# A minibinder for ferrous iron transport protein A

The binder covers a surface of ferrous iron transport protein A where strands, helices and loops present a mix of hydrophobic and charged side chains. Every structure and binding effect here is computed, not measured.

Target sequence: MPPPSSPPSLARSAPARTLDSLANGASGRVVEVRLDPGDAAWLSAVGIGVGETLTVLRRALLGGPLHIATEAGGEFALGAPLAKGIVVADDP

Starting 72-residue binder: SNLSRLAGKFAFRIPASKKGKEAREEVRKLKPELSAKQVEFIIKQLKAVIPPDDKRWQEIIKAFEELLKELQ

Structure prediction before any mutation:
């Protein structure tokens, strides 16, 4: 039996949480996108989709936008409504 | 494009390969797609999250400010 090299299930032991809940400097791997299909399609086209690891570089003090980095796609400034629809798991 | 639609939802991307000057040119390519009001919103969003010492993103904000002047 090979050891799991990645999670076999999105809902295993990691609680669902949104990207906007991550602390400054924290990273998470996208496990689900809960947004309108047009927004999800745009995000996927620019490199934010299931499997992508995102790092929160900073976020605004009043629940405003996030400044994030991806391993593959550069950096984004991302508004809170979109960030609330991006579900992540901790990236060990 | 590097910008999502705005109706309360906002995302702007800088690809990893772009430097500040090159990123300014990407902003200017958005001119036909944006109104002054949309550019004002983008500037407000960026200023809320981008620190003053982030030179690359400060160049992006400056590019949007220049675009705003052209649209007004």
């Amino acid at each position: 039996m090979p050891p799991p090299s990645s999670p076999p299930s999105l809902a295993r032991s990691a609680p669902a949480r949104t990207l906007d809940s991550l602390a400054n400097g924290a990273s998470g791997r996208v496990v689900e996108v809960r947004l309108d299909p047009g927004d999800a399609a745009w995000l996927s086209a620019v490199g934010i989709g299931v499997g992508e690891t995102l790092t929160v570089l900073r976020r605004a003090l009043l629940g405003g936008p996030l400044h994030i980095a991806t391993e593959a796609g550069g950096e984004f400034a991302l508004g809170a409504p979109l960030a609330k629809g991006i579900v992540v798991a901790d990236d060990p | 494009s590097n910008l999502s639609r705005l109706a309360g939802k906002f995302a702007f991307r800088i690809p990893a390969s772009k430097k500040g000057k090159e990123a300014r040119e990407e902003v200017r390519k958005l001119k036909p797609e944006l109104s002054a009001k949309q550019v004002e919103f983008i500037i407000k969003q960026l200023k809320a999250v981008i620190p003053p010492d982030d030179k690359r993103w400060q160049e992006i904000i400056k590019a949007f400010e220049e675009l705003l002047k052209e649209l007004q």

Each variant is made from, and compared with, the best design so far. Residues belong to the binder unless identified as the target's.

## 1. Leu46→Met

Problem: Is Leu46→Met predicted to weaken or strengthen the binder's grip?

Solution: Weaken it, greatly. Leu46, in the second helix, only grazes target Ala77, yet with methionine the binder cannot be placed reliably. So slight a contact does not explain the loss. Leucine stays.

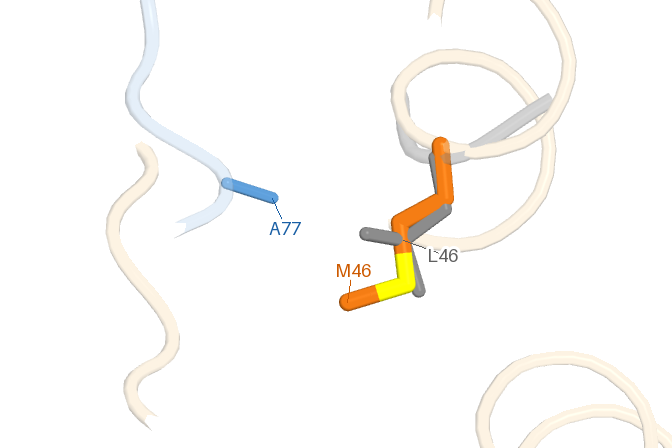
Leu46→Met beside target Ala77, with the old side chain gray, the new one orange and the target blue. Only one of the repeated predictions is pictured each time, with dashes for its possible hydrogen bonds; the text follows the consensus of the predictions, so the two can differ.

## 2. Ala16→Asn

Problem: After Ala16→Asn, does predicted binding go down?

Solution: Yes, sharply. The loop alanine brushes target Gly73 and Gly74; asparagine brushes only the former, and Ala48 leaves target Pro65. A larger, polar group may fit poorly against these glycines. Alanine stays.

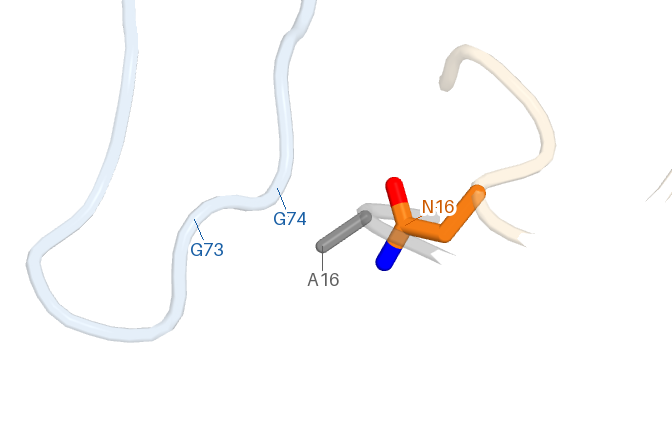
Ala16→Asn with target Gly73 and Gly74.

## 3. Ser1→Tyr

Problem: Briefly: Ser1→Tyr and modelled binding?

Solution: Badly impaired. The terminal serine lightly touches target Trp42 and Val46, whereas tyrosine finds no lasting contact. Phe10 replaces Ala48 against target Pro65, suggesting that the bulky ring alters the binder's seating. Serine stays.

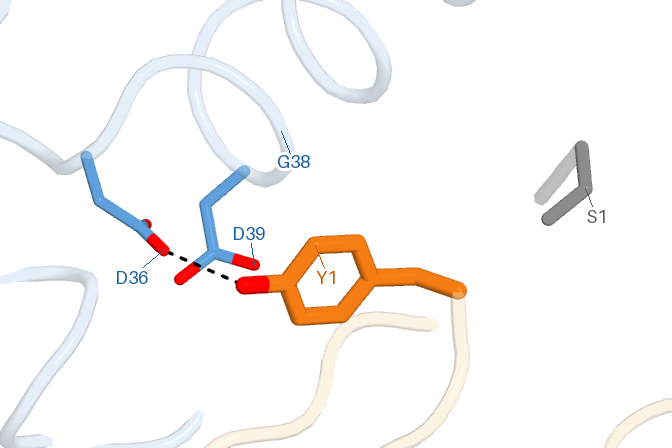
Ser1→Tyr with target Asp36, Gly38 and Asp39, the old binder overlaid on the new pose.

## 4. Ser4→Val and Pro51→Asp

Problem: Predict the consequence of Ser4→Val with Pro51→Asp for target engagement.

Solution: Probably much stronger engagement, and both loop replacements are carried forward. Val4 touches target Trp42 less than serine does, but Arg5, Lys9 and Ile14 gain packing against target Trp42, Pro81 and Glu75, respectively. Asp51, like proline, rests against target Arg58 and may add charge attraction. Neither replacement can be credited alone.

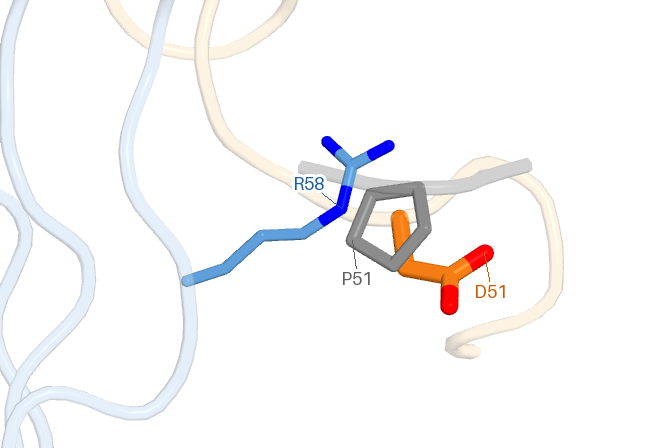
Pro51→Asp with target Arg58.

## 5. Arg56→Lys

Problem: Is the target expected to be bound less tightly after Arg56→Lys?

Solution: Yes, less tightly. Either residue forms a salt bridge from the third helix to target Glu75, but Ile14 stops packing against that glutamate, despite gains elsewhere. Arginine's broader charged group may organize this patch better, and it stays.

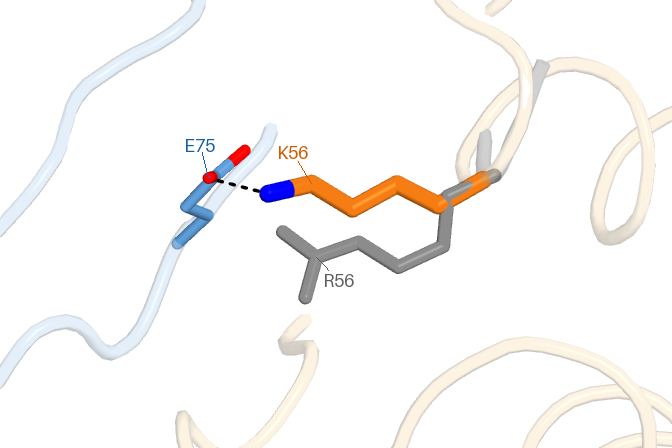
Arg56→Lys with target Glu75.

## 6. Ser1→Pro, Ala11→Glu, Phe12→Leu and Ala48→Arg

Problem: Do Ser1→Pro, Ala11→Glu, Phe12→Leu and Ala48→Arg weaken or strengthen the modelled grip?

Solution: They weaken it severely, and none is kept. Beforehand, Ser1 and Ala11 contact target Trp42, Phe12 pairs backbones with target Ala77, and Ala48 meets target Pro65. Afterward, no dependable bound arrangement emerges. New charges at hydrophobic contacts are a possible cause.

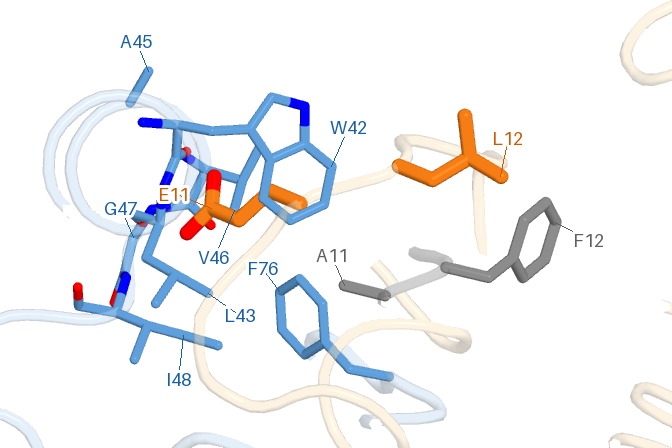
Phe12→Leu and Ala11→Glu overlaid on the earlier pose, with target residues including Trp42, Val46 and Phe76.

## 7. Leu3→Ile and Leu46→Trp

Problem: Does computed binding fall after Leu3→Ile and Leu46→Trp?

Solution: Yes, steeply, so both leucines stay. Ile3 and Trp46 turn glancing contacts with target Trp42 and Ala77, respectively, into packing. However, Arg13 loses target Val46 and Ala48 loses target Pro65. The large tryptophan may push neighboring surfaces apart, though its effect is not isolated.

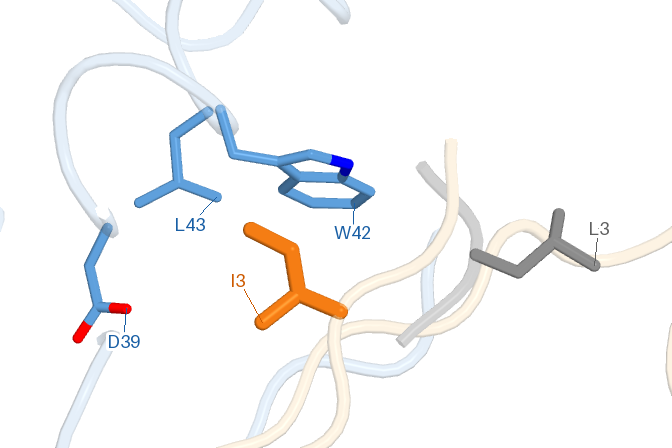
Leu3→Ile with target Asp39, Trp42 and Leu43, the old binder overlaid on the new pose.

## 8. Val4→Trp and Asp51→Gln

Problem: In short, what do Val4→Trp and Asp51→Gln do to predicted binding?

Solution: They impair it and are dropped. Trp4 reaches beyond target Trp42 to target Gly38, Asp39 and Leu82, while Gln51 hydrogen-bonds to target Arg58. But Arg5 loses target Trp42, Ile14 its packing on target Glu75, and Val49 its backbone hydrogen bond to target Arg58. The new contacts may displace more useful ones.

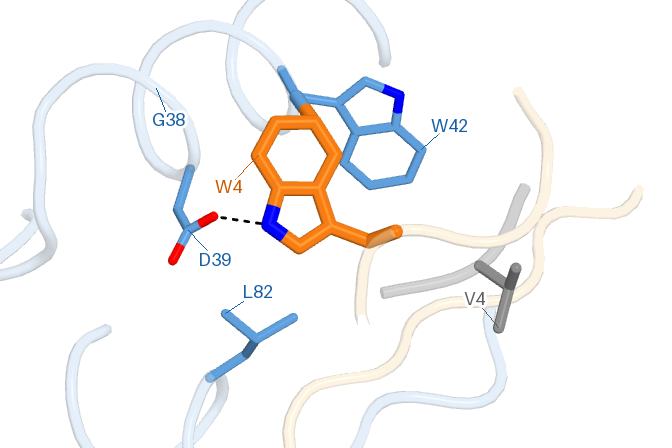
Val4→Trp with target Gly38, Asp39, Trp42 and Leu82, the old binder overlaid on the new pose.

## 9. Arg5→Lys

Problem: What does Arg5→Lys mean for predicted engagement?

Solution: Probably weaker engagement, so arginine stays. Lysine preserves this loop's salt bridge to target Asp39 and its packing against target Trp42. The contacts offer no clear reason for the decline.

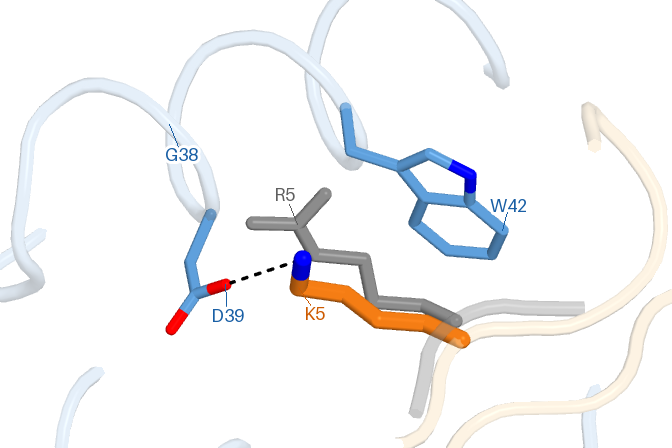
Arg5→Lys with target Gly38, Asp39 and Trp42.

## 10. Ile14→Leu and Val49→Ile

Problem: Is the modelled hold looser after Ile14→Leu and Val49→Ile?

Solution: Yes, looser, and the pair is set aside. Leu14 retains the backbone hydrogen bond and packing with target Glu75. Ile49, in the second helix, keeps valine's contacts and adds target Ala60 and Ala77. It may crowd an already filled site, but either replacement could be responsible.

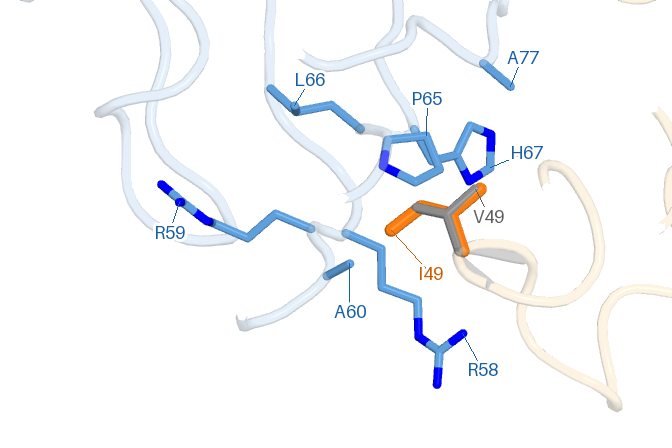
Val49→Ile with target Arg58, Arg59, Ala60, Pro65, Leu66, His67 and Ala77.

## 11. Asn2→Val and Trp57→Ser

Problem: Do Asn2→Val and Trp57→Ser strengthen or weaken the computed grip?

Solution: They weaken it greatly, and neither is kept. Position 2 skims target Trp42 and Val46 either way. Trp57, in the third helix, covers target His67, Glu75, Phe76 and Ala77, hydrogen-bonding to the histidine and glutamate. Serine sustains none of this, making the missing ring the likelier, though unproven, cause.

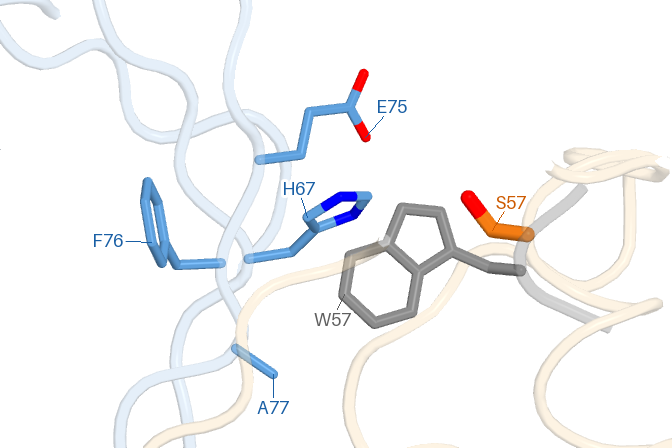
Trp57→Ser with target His67, Glu75, Phe76 and Ala77.

## 12. Arg5→Tyr and Ala11→Ser

Problem: After Arg5→Tyr and Ala11→Ser, does predicted binding drop?

Solution: Yes, a long way, so both are discarded. Ser11 still meets target Trp42, but Tyr5 loses that contact and the salt bridge to target Asp39. The binder shifts, and Lys9 leaves target Pro81 and Leu82. Lost charge and added polarity may both contribute.

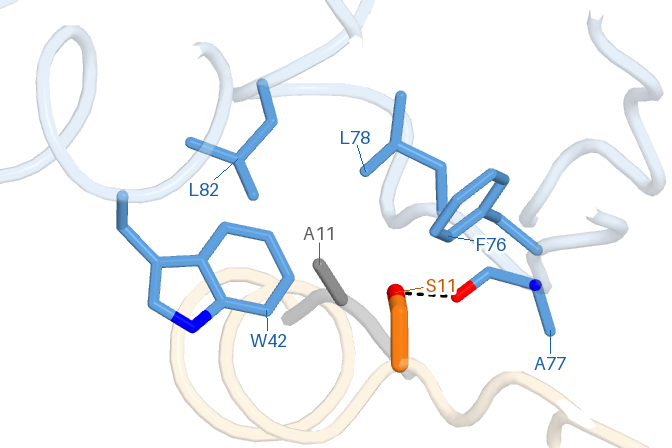
Ala11→Ser with target Trp42, Phe76, Ala77, Leu78 and Leu82.

## 13. Leu3→Met, Arg5→Lys, Ile14→Leu and Ile60→Val

Problem: Briefly, how do Leu3→Met, Arg5→Lys, Ile14→Leu and Ile60→Val affect modelled binding?

Solution: They improve it, and all are carried forward. Lys5 keeps the salt bridge to target Asp39 and adds target Leu82, while Lys9 gains target Leu35. Met3 and Leu14 match their predecessors' contacts, and position 60 still has no stable one. Lys5 and Leu14 each appear in an earlier losing variant, so context seems to matter.

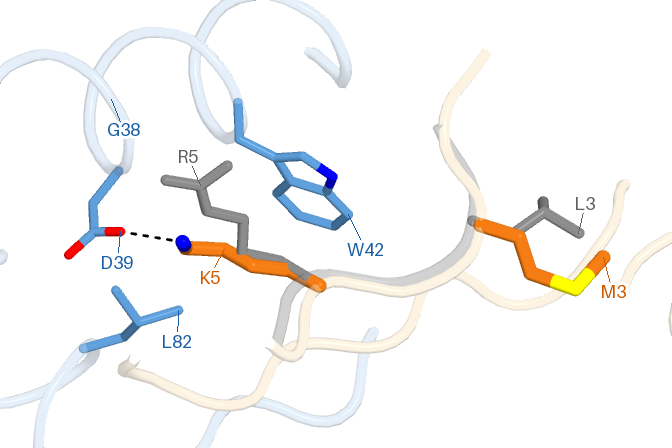
Arg5→Lys and Leu3→Met with target Gly38, Asp39, Trp42 and Leu82.

## 14. Ala7→Pro

Problem: Predict the effect of Ala7→Pro on engagement.

Solution: Probably stronger engagement, and proline is kept. A faint contact with target Asp39 disappears, while Gln45 settles against target Pro65. Proline restricts backbone motion, so it may help by holding the loop in a suitable shape.

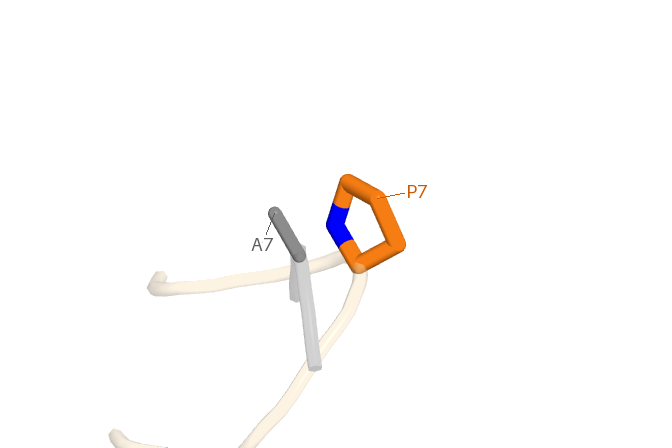
Ala7→Pro, with no target residue near enough to draw.

## 15. Ala11→Ile, Leu14→Phe, Gln45→Asn and Ala48→Glu

Problem: Is looser binding expected after Ala11→Ile, Leu14→Phe, Gln45→Asn and Ala48→Glu?

Solution: Yes, looser, and none is kept. Ile11 adds target Phe76, Leu78 and Leu82, Phe14 and Glu48 preserve existing contacts, and the shorter Asn45 hardly reaches target Pro65. Lys5 loses target Leu82, and Lys9 loses target Leu35 and Pro81. Bulk at position 11 may displace these lysines, though it is not tested alone.

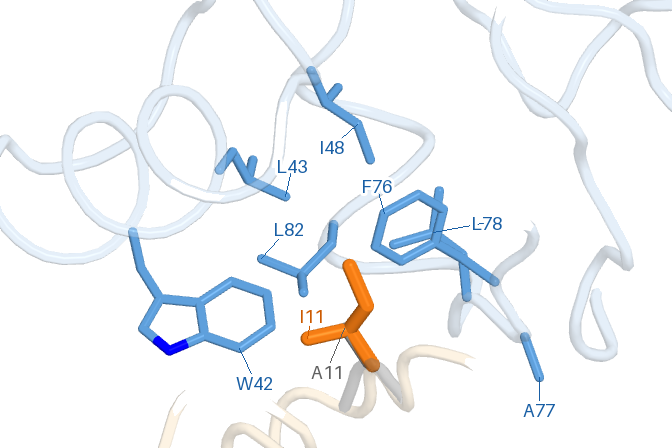
Ala11→Ile with target residues including Trp42, Phe76, Leu78 and Leu82.

## 16. Ala11→Glu

Problem: Does Ala11→Glu weaken or strengthen the predicted grip?

Solution: It weakens it drastically, so alanine stays. Ala11 lies on the binder's strand against target Trp42; with glutamate, no trustworthy placement is found. Burying a charge in this hydrophobic patch is probably costly, and could be enough to explain variant 6.

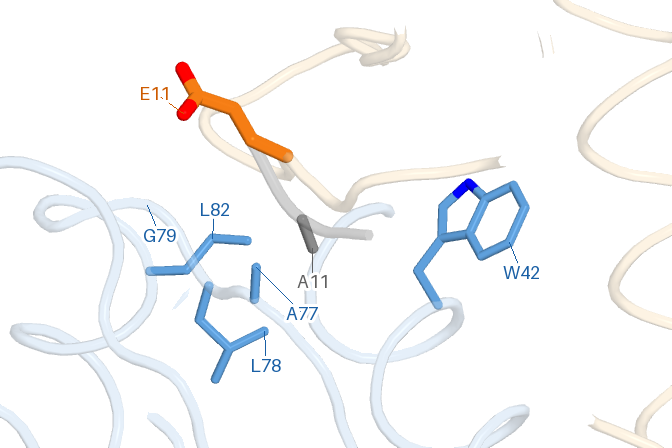
Ala11→Glu with target Trp42, Ala77, Leu78, Gly79 and Leu82.

## What the target wants from a binder

The best design overall is variant 14, predicted to bind far better than the start. It carries Leu3→Met, Ser4→Val, Arg5→Lys, Ala7→Pro, Ile14→Leu, Pro51→Asp and Ile60→Val.

Final sequence: SNMVKLPGKFAFRLPASKKGKEAREEVRKLKPELSAKQVEFIIKQLKAVIDPDDKRWQEVIKAFEELLKELQ

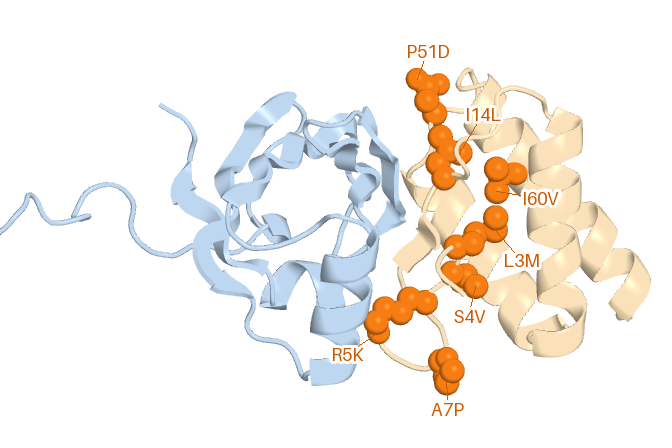
The final complex, with the target pale blue, the binder pale orange and the changed side chains as orange spheres.

The predictions favor backbone pairing of Phe10, Phe12 and Leu14 with target Gly79, Ala77 and Glu75, and a small, nonpolar Ala11 against target Trp42. Nearby, they favor long, positive side chains at positions 5 and 9 for target Asp39, with proline at position 7.

Across the rest of the site, they favor compact Val49 against target Pro65, Leu66 and His67, aromatic Trp57 over target His67 and Phe76, and Arg56 bridging to target Glu75. Val4 and Asp51 are favored as a pair, and leucine at position 46.

The predictions argue against glutamate at position 11, tyrosine at 1, asparagine at 16 and, less certainly, shrinking Trp57. Larger side chains also deserve caution, since variants that gain contacts through them often lose established ones.